The target was a carrier domain-containing protein from Pseudomonadota.

Target sequence: MSTQGLEVIYTAIDELNAQSDDAPIAKDPDTRLFGADGGIDSLALVNLVVALEQNIEDTLGKTVVLVHEDVMAMENNPFNTVATLAEYLNGVLAEA

Starting binder: SRRRLRRDLLELREELIRELERRGYEEVIEVVREEVERELEKLDRYAGRYIRFIIIYIEYRRPSGEIVEVLLYVDRYGSALFKINGEVIFRRR

A model of the two together, with the target as the first chain:
């Protein structure tokens, strides 16, 4: 499994944690991002998505949109955990 | 805009409530109302922020043990959808 997606996520988490007064987001593959219990705040999720898109553009020169209606309609939502998001990002990054 | 997000979320809520009623999931409706209200309060609190989308996810355990999952999505581009138990029931692009 490529670690590129995981590294991008952890960088974005570090950036959010450095800017936030809220409880820090754990840098762990099992961290729940989306979900009733253990998921992060909805605004934190928006900020995480923006940070990811910006970091991908800054480091790889790629403009990506990670959240849109087609992604939300997917049978398996990639934003469940850090691990599922990392796998999704690995695919997005390999496509470019 | 924030006004579009508010309007679209409220419209989506009403469609979702109708569908929950049809499915006999009346007990989930109050949770939906509470979660939507919480998101609307965030829009007011962060009025100067650019908010691109709103996602609401609900996982409700019925007395029978059945889990009802609900997802609502609206964005600044006019897209909206909701899902019940992973199935897209309503979608507007």
């Amino acid at each position: 499994m490529s670690t590129q997606g995981l590294e991008v996520i952890y960088t974005a988490i570090d950036e959010l944690n450095a800017q936030s007064d809220d409880a820090p987001i754990a840098k762990d593959p099992d961290t729940r991002l989306f979900g009733a219990d253990g998921g992060i705040d909805s605004l934190a999720l928006v900020n995480l998505v923006v940070a990811l898109e910006q970091n991908i553009e800054d480091t790889l020169g790629k403009t990506v949109v990670l959240v849109h209606e087609d992604v939300m309609a997917m049978e398996n939502n990639p934003f469940n955990t850090v691990a599922t998001l990392a796998e999704y990002l690995n695919g997005v990054l390999a496509e470019a | 805009s924030r006004r579009r997000l508010r309007r679209d979320l409220l419209e989506l809520r009403e469609e979702l409530i109708r569908e929950l009623e049809r499915r006999g999931y009346e007990e989930v409706i109050e949770v939906v109302r509470e979660e939507v209200e919480r998101e609307l309060e965030k829009l007011d609190r962060y009025a100067g922020r650019y908010i691109r989308f709103i996602i609401i996810y609900i996982e409700y355990r019925r007395p029978s043990g059945e889990i009802v999952e609900v997802l609502l999505y609206v964005d600044r581009y006019g897209s909206a959808l909701f899902k019940i138990n992973g199935e897209v029931i309503f979608r507007r692009r």

Every structure and every effect on binding described here came from computational prediction, and none was measured.

The first design, I55Q, changed an isoleucine on the binder's first strand that lay against the target's F34 and M72. It scored below the starting design, which remained the incumbent. The glutamine kept both neighbours and also reached the target's L45, but all three are nonpolar, so its amide probably paid for being buried without a hydrogen-bond partner.

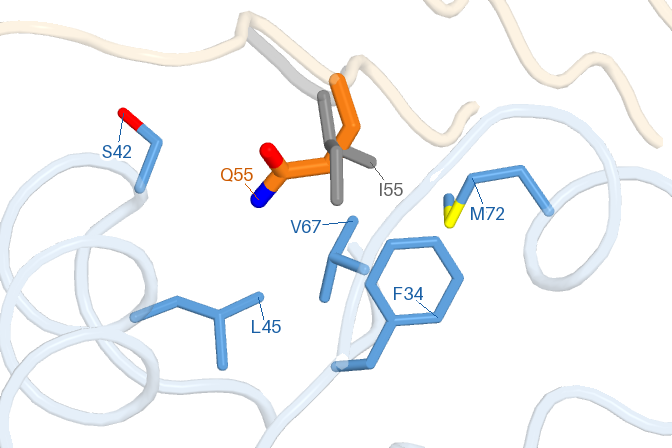
I55Q among the target's F34, L45 and M72, with the old side chain in gray, the new one in orange and target residues in blue. Each close-up shows one of several predicted models, with close polar atoms joined by dashes; the text goes by what most predictions agree on, which may be fewer bonds.

R52P replaced a binder loop arginine that formed a salt bridge with the target's E53. The modelled interface improved, and this design became the incumbent. The proline sat against the target's helical V46 and V50, and the binder's Y50 also came to rest on V50. Covering those valines, perhaps with a stiffer loop, seemed to be worth more than the ion pair.

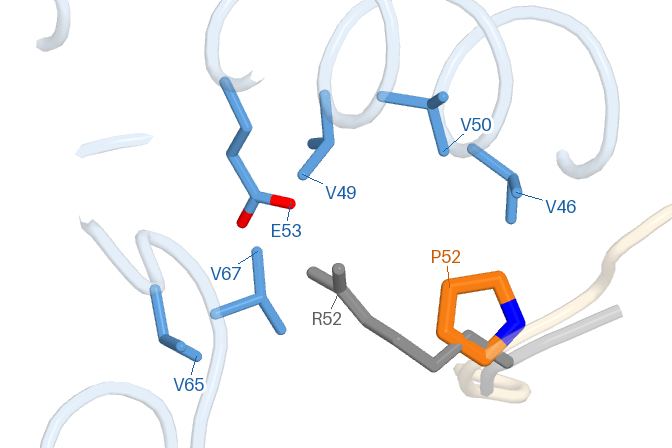
R52P beside the target's V46, V50 and E53.

A80M lengthened a residue on the binder's third strand that only grazed the target's E69. The mutation was predicted to be harmless but no help, and was not kept. The binder's neighbouring S79 gained a hydrogen bond to E69, while the methionine itself stayed as marginal as the alanine, presumably pointing away from the interface.

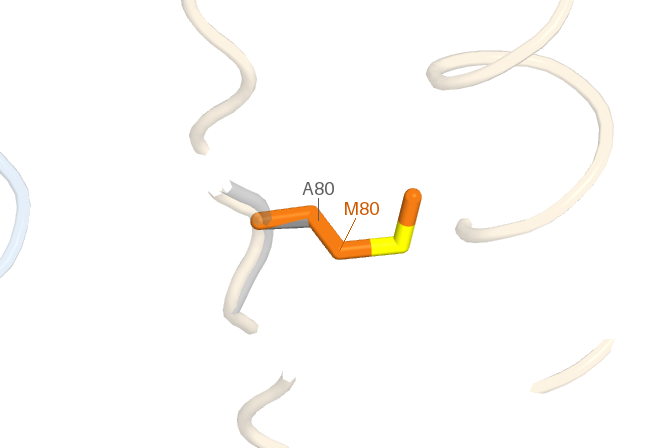
A80M, with no target residue near enough to be drawn.

R49N/F53V changed a loop arginine that brushed the target's N47 and a first-strand phenylalanine that spanned the target's V46, V49 and V67. The modelled interface deteriorated sharply. The asparagine found no lasting partner and the valine reached only V67, while the binder's I51 and Y73 lost the target's L43 and V67, respectively. Uncovering the valine cluster was the likely cost, though the two mutations were not separated.

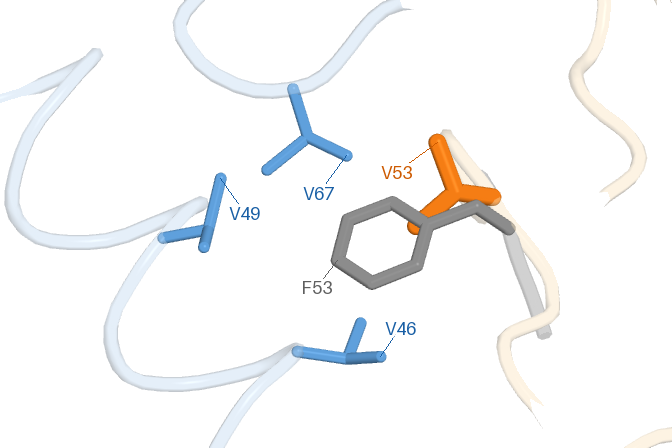
F53V facing the target's V46, V49 and V67.

L71I exchanged the second-strand leucine that touched the target's F34 for its isomer. This design scored about level with the incumbent and was set aside. The isoleucine still met F34, and the binder's E59 edged up to the target's A36. Either branching pattern apparently served against the aromatic ring.

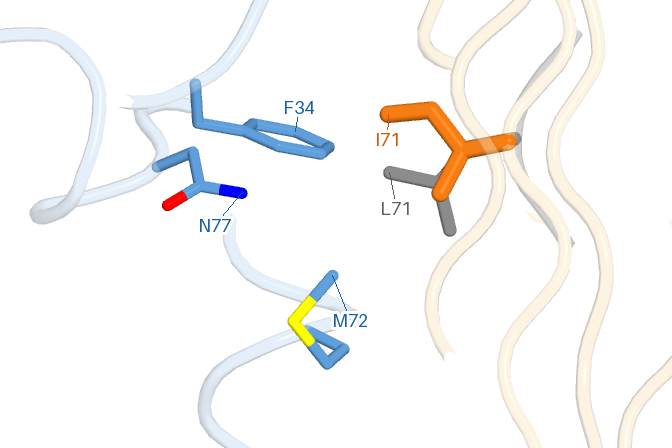
L71I near the target's F34, M72 and N77.

E59K/R91Q altered a first-strand glutamate at the fringe of the target's A36 and a fourth-strand arginine that made salt bridges to the target's E69 and D70. The pair was predicted to impair binding. The lysine had no consistent contact, and the glutamine lay along E69 and hydrogen-bonded to it. Elsewhere the binder gained a few contacts, but its E39 and K42 lost their hydrogen bonds to the target's S42, and its I51 left L43. That shift may have mattered, but it could not be traced to either mutation.

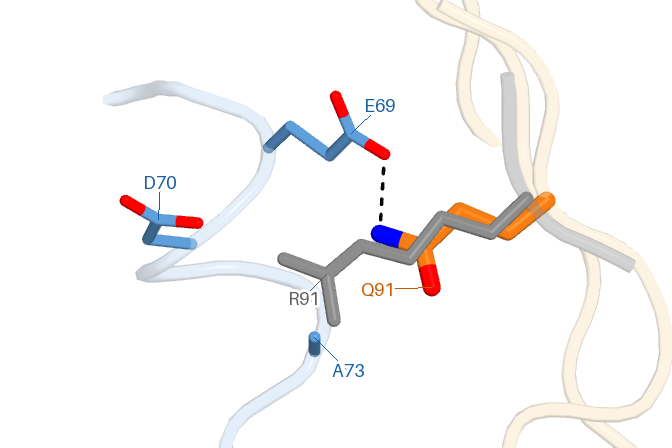
R91Q next to the target's E69, D70 and A73.

E39Q/E59L removed two binder carboxylates, one on the second helix that hydrogen-bonded to the target's S42 and the other just within reach of the target's A36. The result scored below the incumbent. Q39 merely skimmed the target's S42 and L43, and L59 hardly met D37. The binder's K42 also let go of S42, and its Y57 lost A36. New hydrogen bonds from the binder's I55 backbone and S79 apparently did not compensate.

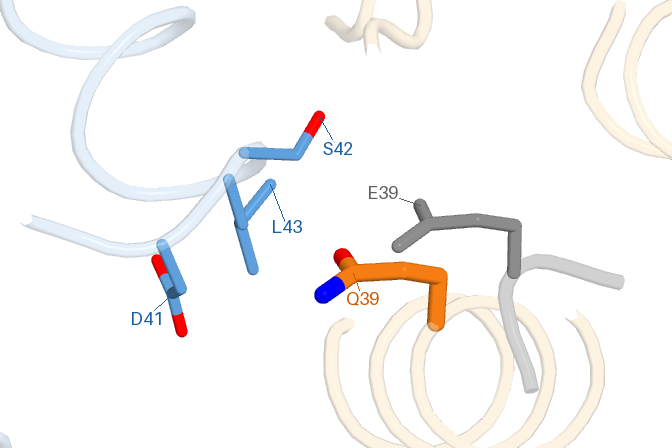
E39Q by the target's D41, S42 and L43.

F53H put a smaller, more polar ring in place of the binder phenylalanine covering the target's V46, V49 and V67. It was predicted to be harmful. Histidine held on to V67 alone, just as valine had. Since this mutation came by itself, it was better evidence that the valine cluster favored a large nonpolar side chain.

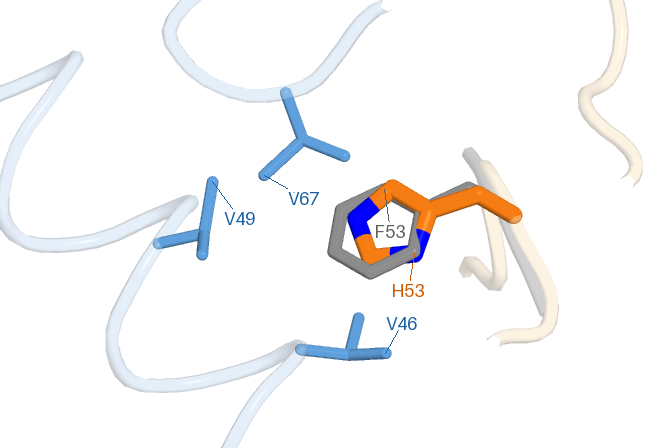
F53H opposite the target's V46, V49 and V67.

K42F/L81Y introduced two aromatic rings. The binder's helical K42 had paired with the target's D41, hydrogen-bonded to S42 and leaned on L43, while its third-strand L81 had nestled among the target's E69, M72 and A73. The design scored far below the incumbent. F42 retained only L43 and Y81 only E69, and the binder's K83 lost its hydrogen bonds to the backbone of the target's M72 and M74. Both ends of the interface suffered, plausibly from lost polar bonds at one and crowding at the other.

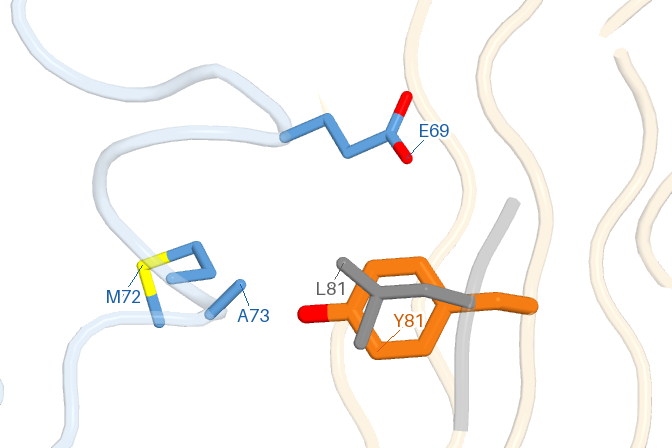
L81Y alongside the target's E69, M72 and A73.

Y73H shortened a second-strand tyrosine that stretched across the target's V67, H68, E69 and M72. With this mutation the modelled interface deteriorated. The histidine touched only M72, which suggested that the tyrosine's length and broad face were needed to cover the junction between the target's loop and the following helix.

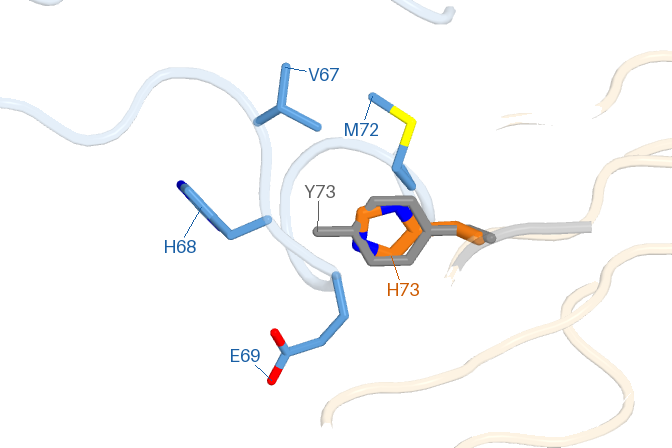
Y73H with the target's V67, H68, E69 and M72.

F53Y/Y57S added a hydroxyl to the binder ring over the target's V46, V49 and V67, and removed the first-strand ring that lay along the target's F34, G35 and A36. Together they were predicted to impair binding. Y53 lost V49 and S57 lost A36, while the binder's P52 and Y73 slipped off the target's V50 and V67, respectively. A hydroxyl may have fitted poorly among the valines, but the reduced coverage by serine could equally have been responsible.

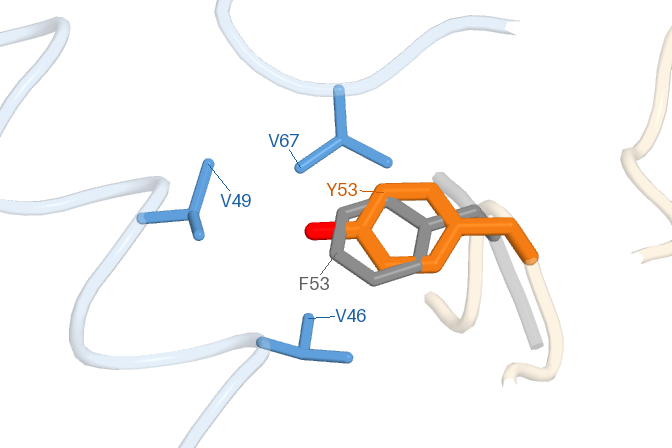
F53Y against the target's V46, V49 and V67.

Y73V/V88W shrank the binder tyrosine that ran from the target's V67 to M72 and enlarged a fourth-strand valine resting on the target's A73. The combination was predicted to be very harmful. V73 kept only M72. The tryptophan met the target's M72 and A73 and hydrogen-bonded to the A73 backbone, but the binder's I55 and L81 both lost M72. Losing the tyrosine's reach probably hurt again, and the indole may have displaced its neighbours.

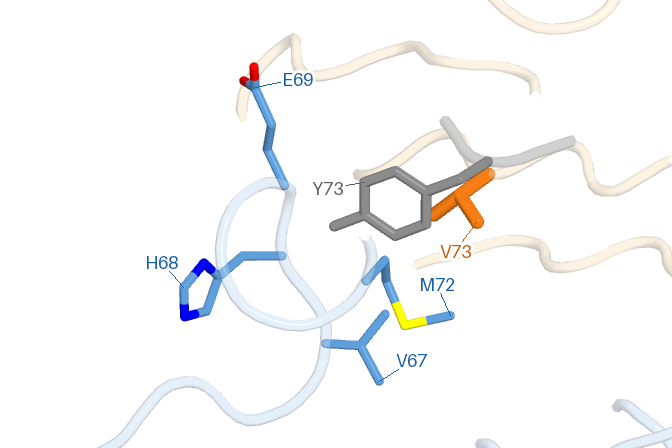
Y73V near the target's V67, H68, E69 and M72.

E39R/R93Q reversed the charge of the binder glutamate bonded to the target's S42 and neutralized the C-terminal arginine that paired with the target's E69 and D70. This design scored below the incumbent. R39 still bonded to S42, but the binder's K42 no longer did, and its I51 lost the target's L43. Q93 offered E69 a hydrogen bond in place of both salt bridges. Either the disturbance around S42 or the missing terminal charge could have explained the result.

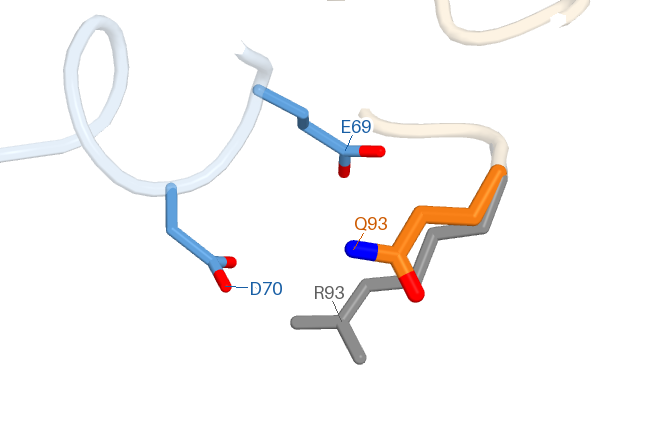
R93Q beside the target's E69 and D70.

R49Q/I55A changed the loop arginine that grazed the target's N47 and trimmed the isoleucine lying against the target's F34 and M72. The pair was predicted to improve binding, and both mutations joined R52P in the new incumbent. Q49 hydrogen-bonded to N47, which the shorter asparagine had not managed, while A55 kept F34 and gave up M72. Neither could be credited alone, but the contrast with I55Q suggested that position 55 tolerated lost bulk better than added polarity.

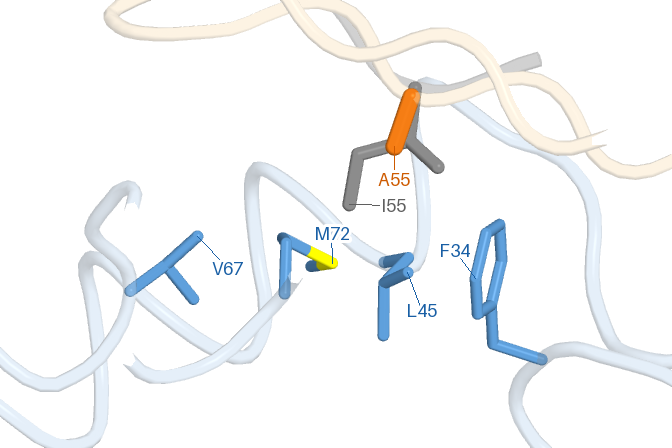
I55A among the target's F34, L45, V67 and M72.

Y50L/L71Y took away the binder loop tyrosine that rested on the target's V50 and placed a tyrosine where the binder's leucine met the target's F34. The modelled interface deteriorated. L50 made no stable contact, and Y71 reached no partner beyond F34. The binder's E39 and K42 also lost their bonds to the target's S42, with E39 ending up near the like-charged D41. The larger ring may have shifted the binder, although losing the contact with V50 was another possible cause.

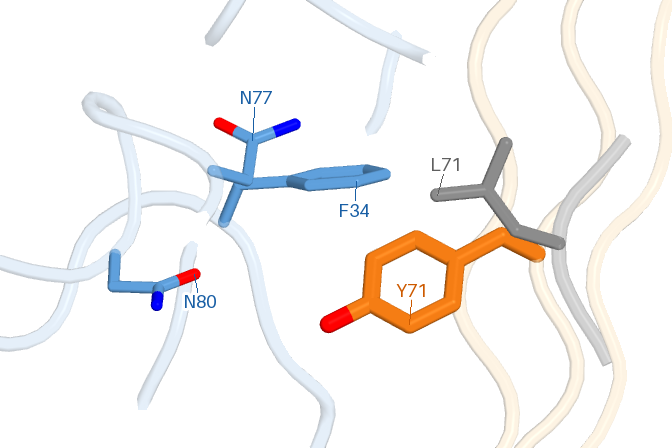
L71Y near the target's F34, N77 and N80.

R91M removed the charge from the binder arginine that lay along the target's E69 and formed salt bridges with E69 and D70. It scored above the incumbent and took its place. The methionine still lay along E69, and the binder's L71 gained the target's M72, although its D75 moved close to the like-charged E69. The contacts explained this only partly. With the binder's R93 still pairing with both acids, a second arginine may have been redundant, which also cast doubt on lost salt bridges as the trouble with E59K/R91Q.

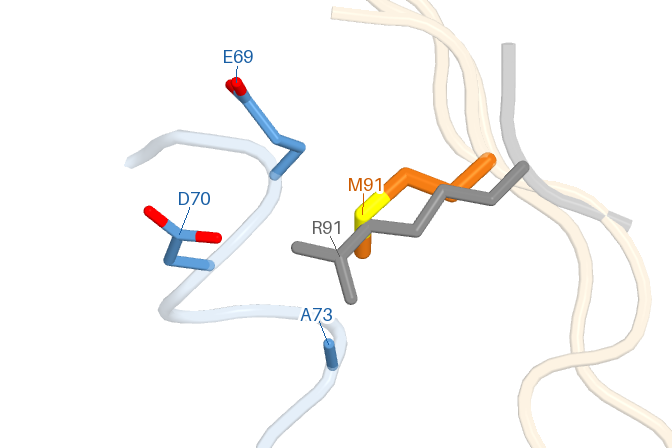
R91M facing the target's E69, D70 and A73.

R93K substituted lysine for the binder's terminal arginine, the partner of the target's E69 and D70. Predicted binding was essentially unchanged, and the incumbent stayed. The lysine kept the salt bridge to D70 and lay against E69, so either positive side chain seemed adequate here.

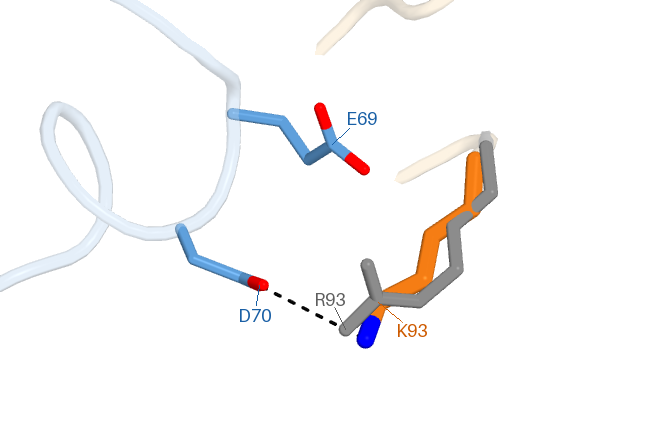
R93K by the target's E69 and D70.

L81N made a polar residue of the third-strand leucine that now touched the target's E69 and M72. The mutation was predicted to be harmful. The asparagine hydrogen-bonded to the E69 backbone but gave up both of the leucine's close contacts. Taken with the tyrosine tried earlier, this pointed to a site suited to a medium-sized aliphatic group that could reach M72.

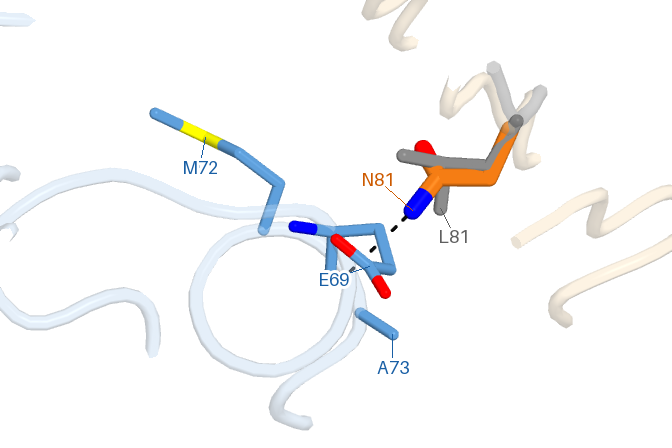
L81N next to the target's E69, M72 and A73.

The best design carried R49Q/R52P/I55A/R91M. It scored far above the starting binder, and its interface was predicted with confidence.

Final binder: SRRRLRRDLLELREELIRELERRGYEEVIEVVREEVERELEKLDRYAGQYIPFIAIYIEYRRPSGEIVEVLLYVDRYGSALFKINGEVIFMRR

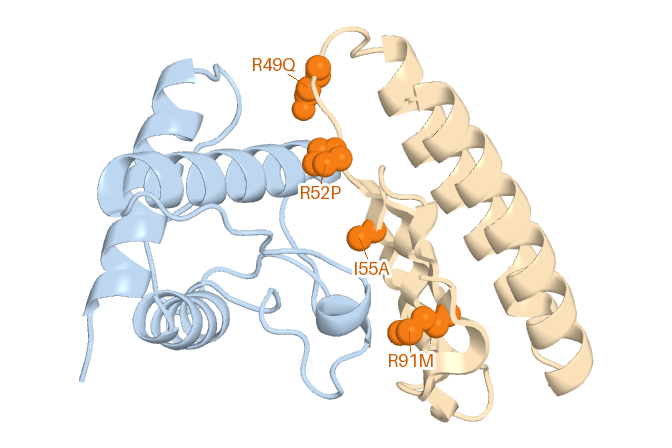
The whole final complex, with the target in pale blue, the binder in pale orange and the side chains that differ from the start as orange spheres.

Overall, the predictions favored a binder that covered the target's nonpolar surface with closely fitted side chains. The target's V46, V49, V50 and V67 were best served by phenylalanine at binder position 53 and proline at 52, with Y50 alongside. The stretch from the target's V67 to M72 called for tyrosine at binder position 73 and leucine at 81. Around the target's F34, the predictions accepted a nonpolar residue as small as alanine at 55 and leucine or isoleucine at 71, with the binder's Y57 along the adjoining loop.

At the edges, the favored designs kept the binder's E39 and K42 bonded to the target's S42, and its K83 bonded to the backbone of M72 and M74. The best added Q49 against the target's N47. Facing the target's E69 and D70, methionine at 91 with a single positive residue at 93 was preferred to two arginines. The predictions argued against polar substitutions at 53, 55 and 81, against shortening 53 or 73, and, less certainly because they came in pairs, against bulky rings at 42, 71, 81 and 88. Salt bridges were not always worth preserving, since removing them at 52 and 91 improved predicted binding.